Student: This site mixes acidic and basic side chains with exposed hydrophobic ones, so a binder has to match charges while covering greasy surface. The target is an N-acetyltransferase domain-containing protein from Flavobacteriaceae.

Its sequence is: MKTKDIFIERLQELEAPEGFAWELINKSHAPVVVKWRNDPAILSFMEMDNKLKLEDQIAFLENYCLYDRVDIILFSKNKPVGVFNIKNLDSQPEYGAIIGEAEYRGKGLGTKVKLLIFKYWFCTLNKETIYSRNKKLNEKIIKSNISWGFEKFGEDEDLVLLKLEKDDFINVSLKKFN

The starting minibinder, 63 residues long, is: MDSEEDFLAFIESAESPEDLMAKLKKLIGTLFTRQVRLLYRALRRSKKADEDSIRFVEVLAKN

A model of the two together, with the target as the first chain:
Amino acid sequence: MKTKDIFIERLQELEAPEGFAWELINKSHAPVVVKWRNDPAILSFMEMDNKLKLEDQIAFLENYCLYDRVDIILFSKNKPVGVFNIKNLDSQPEYGAIIGEAEYRGKGLGTKVKLLIFKYWFCTLNKETIYSRNKKLNEKIIKSNISWGFEKFGEDEDLVLLKLEKDDFINVSLKKFN
Amino acid sequence: MDSEEDFLAFIESAESPEDLMAKLKKLIGTLFTRQVRLLYRALRRSKKADEDSIRFVEVLAKN
Repeated sequence: MKTKDIFIERLQELEAPEGFAWELINKSHAPVVVKWRNDPAILSFMEMDNKLKLEDQIAFLENYCLYDRVDIILFSKNKPVGVFNIKNLDSQPEYGAIIGEAEYRGKGLGTKVKLLIFKYWFCTLNKETIYSRNKKLNEKIIKSNISWGFEKFGEDEDLVLLKLEKDDFINVSLKKFN
Repeated sequence: MDSEEDFLAFIESAESPEDLMAKLKKLIGTLFTRQVRLLYRALRRSKKADEDSIRFVEVLAKN
């Protein structure tokens, strides 16, 4: 069984922060994802800095079953606030996060969500490694990932390649941020 | 496949737009983030790649 199927079937076991809820990505989320991805504050961190069109996001979601990834939307009541994903689930699983609504940034939500998703990934789904790709110039994000126990294992053009092993998650991240 | 040139050769091997799309659909779920980017670059360079094939990969590369 593919990791995507297992992730989705057990999604009710993924905790949300108090007052928040998860939804698996679907077409109804396309407009808000386009809004977030075209926000200049967010776009500057993306590997591909081209703006998204709504039709592009709809096409992506129509083909979603072909992709080895899972994307989930975090809601505060009826308001979508962010999208979180793990790409390359059965090969080199890579975590990504966008807190799309500015009022939810800078208040620890990103840290709390990352902790809950990593607990689900490493402990509930019993996975061994997770990866991150960060621009070299984004020193703050790289330092944050190092503080989680990520280790650099390579570079790709202007990107630093980081990985976090399950044992380091348990011994570093959980002790520091739980 | 590990390079943009590998992806270009893959694209150029297709016999028709329909053949290219079928090959892309089989391939796309096996690629890492970096490989999707390289495939997109190769599609943009190829004179053989049709707009639907370019778009198919583009929407993933942007996400």

What is the evidence here?

Tutor: Every structure and binding outcome is predicted, and none is measured. Each mutation is made in the binder and judged against the current lead.

Student: Would you expect V57→G to destabilise the complex?

Tutor: Yes, it is predicted to be less stable. Neither residue makes a steady target contact, but neighbouring binder F56 loses its packing on target N63 and L66. Glycine favours helices poorly, so it may loosen helix 4.

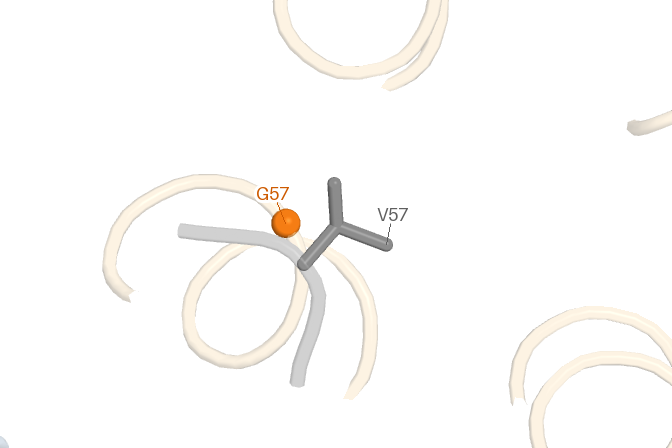
V57→G, with no target residue near enough to draw; close-ups show old side chains in gray, new ones in orange and target residues in blue. Dashes in these pictures mark polar contacts in a single prediction; the discussion ignores those that don't recur across predictions.

Student: How would you characterise R34→W?

Tutor: Predicted binding is greatly impaired. Binder R34, in helix 3, packs and forms a salt bridge with target D156, whereas uncharged tryptophan finds no steady partner. The binder's T33 hydrogen bond to target E94 and R41 salt bridge to target E157 also go, suggesting that R34 helps seat the helix.

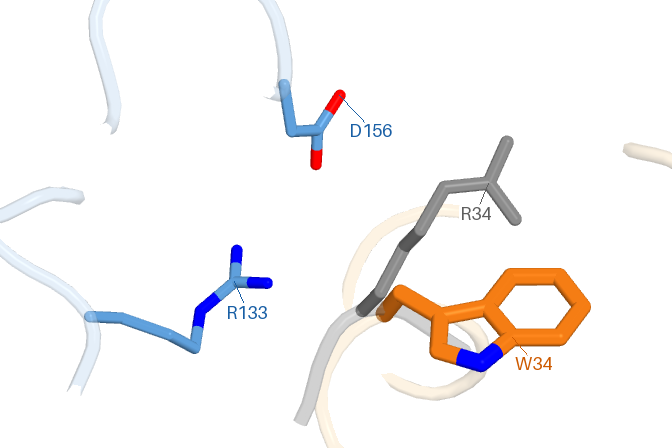
R34→W beside target R133 and D156.

Student: Is K25→W a poorer binder than the current lead?

Tutor: Yes, far poorer in the prediction. Binder K25, in helix 2, rests against target L66. Tryptophan reaches both L66 and target N63, but binder F56 loses its contact with that asparagine. The bulky ring may crowd its neighbour.

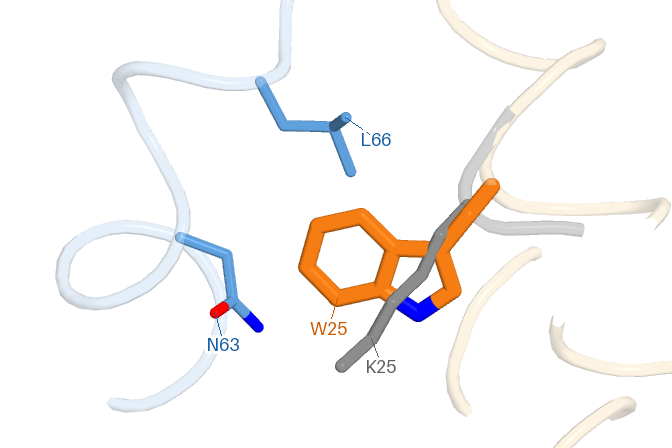
K25→W beside target N63 and L66.

Student: I only have budget for mutants that improve binding. Does D52→E qualify?

Tutor: It qualifies: predicted binding goes up, and it becomes the current lead. Neither residue steadily touches the target, so contacts don't explain the gain. Glutamate's greater helix propensity might steady helix 4.

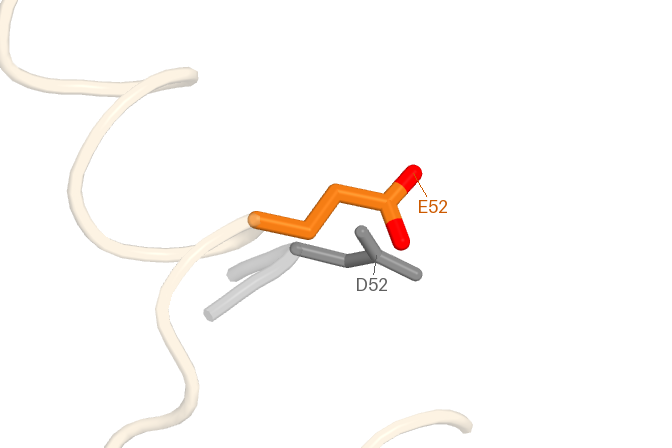
D52→E, with no target residue near enough to draw.

Student: Would N63→Q destabilise the complex?

Tutor: Yes, it is likely destabilised. The binder's terminal N63 hydrogen-bonds to target Q57, lies against target F60 and makes backbone hydrogen bonds to target R69 and K87. Glutamine keeps the first two contacts but loses the backbone bonds, perhaps because its extra length shifts the chain end.

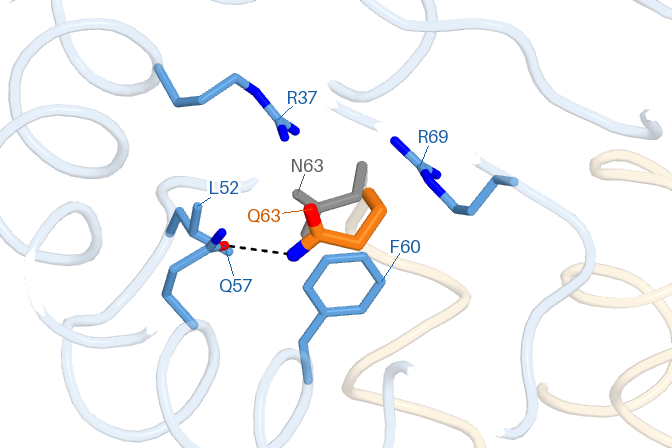
N63→Q among target R37, L52, Q57, F60 and R69.

Student: What is the binding outcome of R37→A?

Tutor: A large predicted loss. From helix 3, binder R37 forms salt bridges with target E47, D156 and E157, despite the like charge of target R133 nearby. Alanine reaches none of them, which probably leaves this acidic cluster without its central partner.

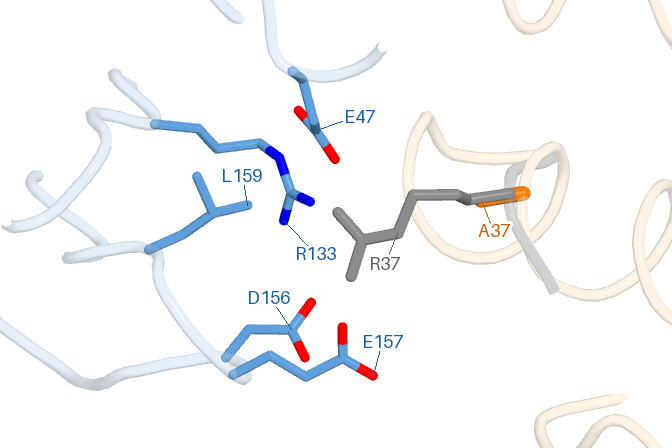
R37→A among target E47, R133, D156, E157 and L159.

Student: Does L60→F bind more poorly than the current lead?

Tutor: Yes, it is modelled as much poorer. Both side chains pack from helix 4 against target F60 and Y67. With phenylalanine, though, binder K25, I28 and F56 lose contacts with target L66, Y67 and N63, respectively. The larger ring may prop the surfaces apart.

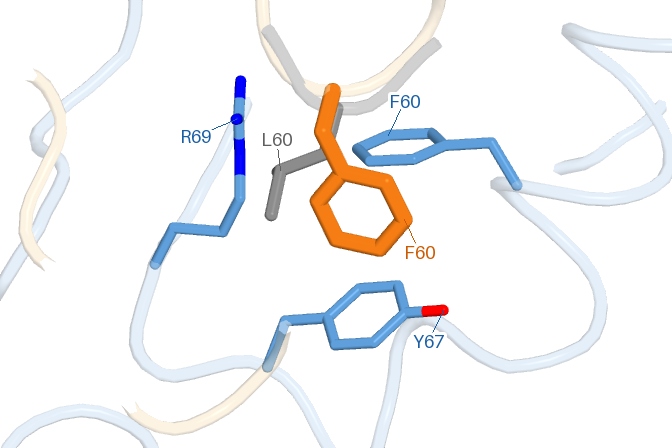
L60→F beside target F60, Y67 and R69.

Student: Does K62→Q earn a place in my budget?

Tutor: It does: predicted binding rises, and the current lead now carries D52→E/K62→Q. Near the end of helix 4, glutamine keeps lysine's packing on target M48 and L52 and its hydrogen bonds involving target R37 and K51. It also turns packing on target N50 into a hydrogen bond to that residue's backbone. An amide, able to donate and accept, plausibly suits this loop better.

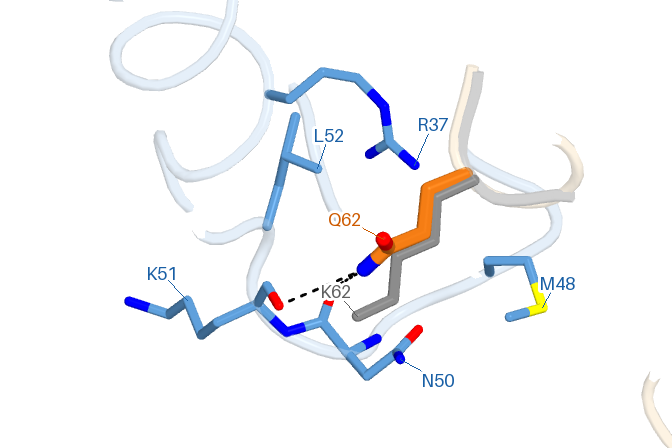
K62→Q among target R37, M48, N50, K51 and L52.

Student: Would you expect N63→Q to destabilise this new lead's complex?

Tutor: No, predicted stability stays about the same, and the current lead stands. Glutamine again contacts target Q57 and F60. The backbone bond to target K87 goes, but the one to target R69 now survives, with added packing there. Neighbouring binder Q62 may make the chain end more tolerant.

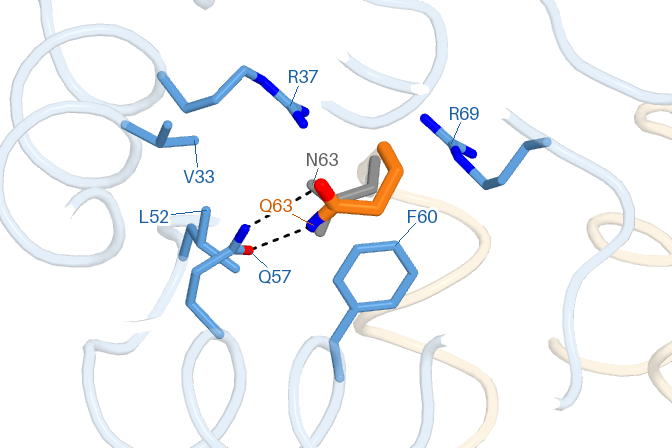
N63→Q among target V33, R37, L52, Q57, F60 and R69.

Student: How would you characterise E58→Q?

Tutor: Predicted binding is essentially unchanged, so we keep glutamate. Binder E58, in helix 4, hydrogen-bonds to target N50 but sits near the like charge of target D56. Glutamine only grazes target M48 and N50. Losing the bond and relieving the repulsion may cancel out.

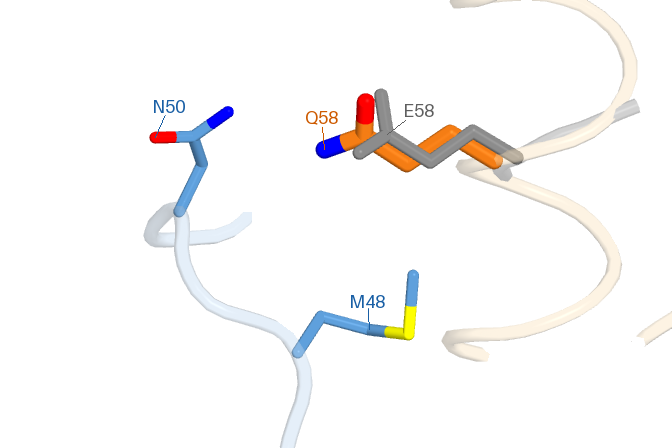
E58→Q beside target M48 and N50.

Student: Is R37→Q a poorer binder than the current lead?

Tutor: Yes, it is predicted to be poorer. Glutamine just brushes target E47 and M48, giving up arginine's salt bridges to target E47 and D156. Binder T33 also loses target E94 and R133. Together with the alanine mutant, this suggests that the position needs positive charge and reach.

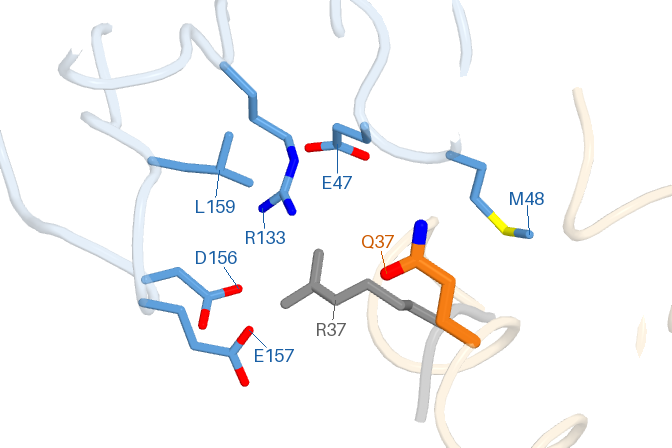
R37→Q among target E47, M48, R133, D156, E157 and L159.

Student: Would E58→H qualify as an improvement?

Tutor: It wouldn't; predicted binding goes down. Histidine loses the hydrogen bond to target N50 and only skims target M48. Glutamine lost that bond harmlessly, so the cause may lie in wider disturbance: here binder Q62 also loses its bond to the target N50 backbone, and binder R37 its salt bridge to target E47.

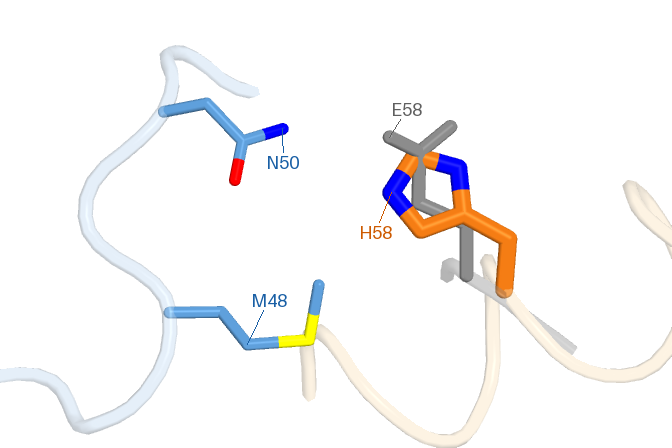
E58→H beside target M48 and N50.

Student: Should K25→A destabilise the complex?

Tutor: Yes, the predicted destabilisation is large. Alanine loses lysine's contact with target L66, while binder T33 comes away from target E94 and R133, and binder Y40 from target M48. Since tryptophan also fares badly, a long, slender side chain seems to fit best. Other mutants lose the L66 contact at less cost, so it is probably only part of the explanation.

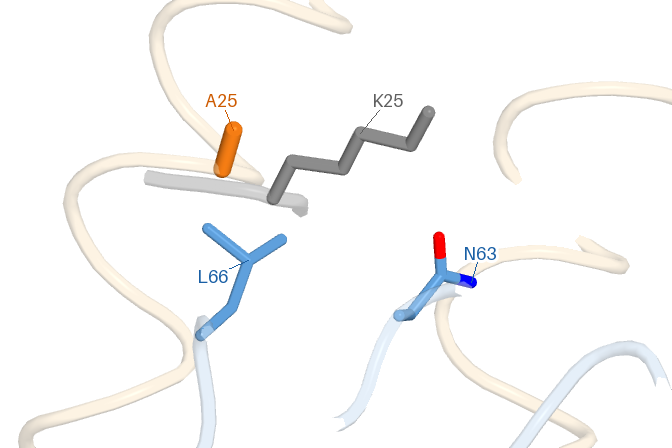
K25→A beside target N63 and L66.

Student: What is the outcome of R55→K?

Tutor: About the same predicted binding, so arginine stays. Binder R55, in helix 4, forms salt bridges with target E55 and D56. Lysine pairs only with D56 and packs against it, which appears to be enough.

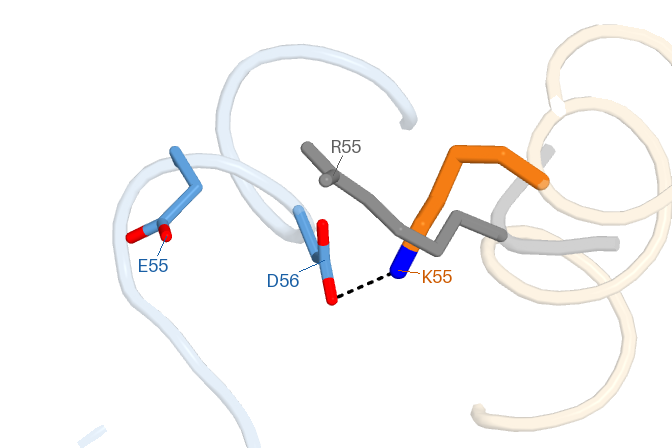
R55→K beside target E55 and D56.

Student: Is L60→A a poorer binder than the current lead?

Tutor: No, it is predicted to be better, and it takes the lead. Alanine gives up leucine's contact with target F60 but keeps target Y67, while binder F32 gains packing on target N88. Given phenylalanine's result, a smaller side chain may let the binder settle closer.

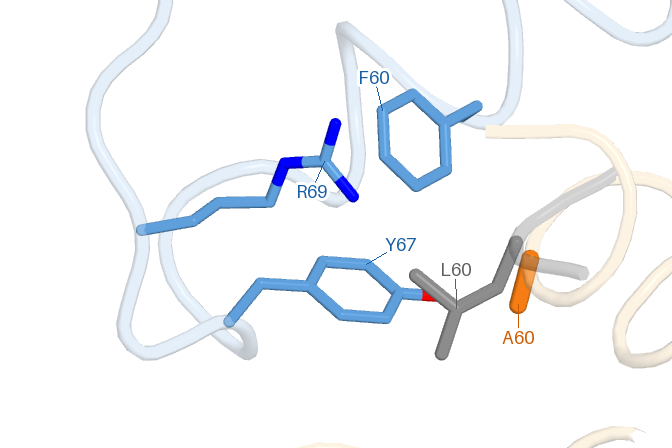
L60→A beside target F60, Y67 and R69.

Student: Which design is best overall?

Tutor: The one carrying D52→E/L60→A/K62→Q. It is predicted to bind far better than the start, with a confidently modelled interface.

Its sequence is: MDSEEDFLAFIESAESPEDLMAKLKKLIGTLFTRQVRLLYRALRRSKKADEESIRFVEVAAQN

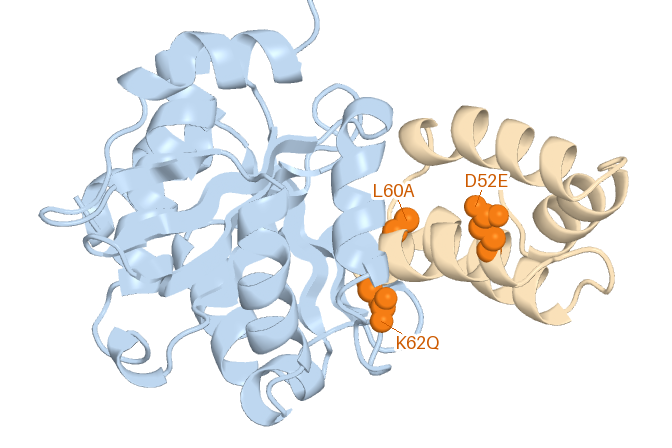
The whole final complex, with the target pale blue, the binder pale orange and the side chains that differ from the start as orange spheres.

Student: So what does this target want from a binder?

Tutor: The predictions favour arginines at binder positions 34 and 37, facing the target's acidic E47, D156 and E157, and accept arginine or lysine at 55, opposite target D56. Along the target's hydrophobic F60, L66 and Y67, they favour slender lysine at binder 25 and small alanine at 60. Binder I28, F56 and V59 also pack there, though their roles are untested.

They prefer glutamine at binder 62 for the backbone of target N50 and K51, and glutamate at 52, away from the interface. At 63, asparagine is the safer choice. They disfavour removing the charge at binder 34 or 37, large aromatics at 25 or 60, alanine at 25, glycine at 57 and histidine at 58.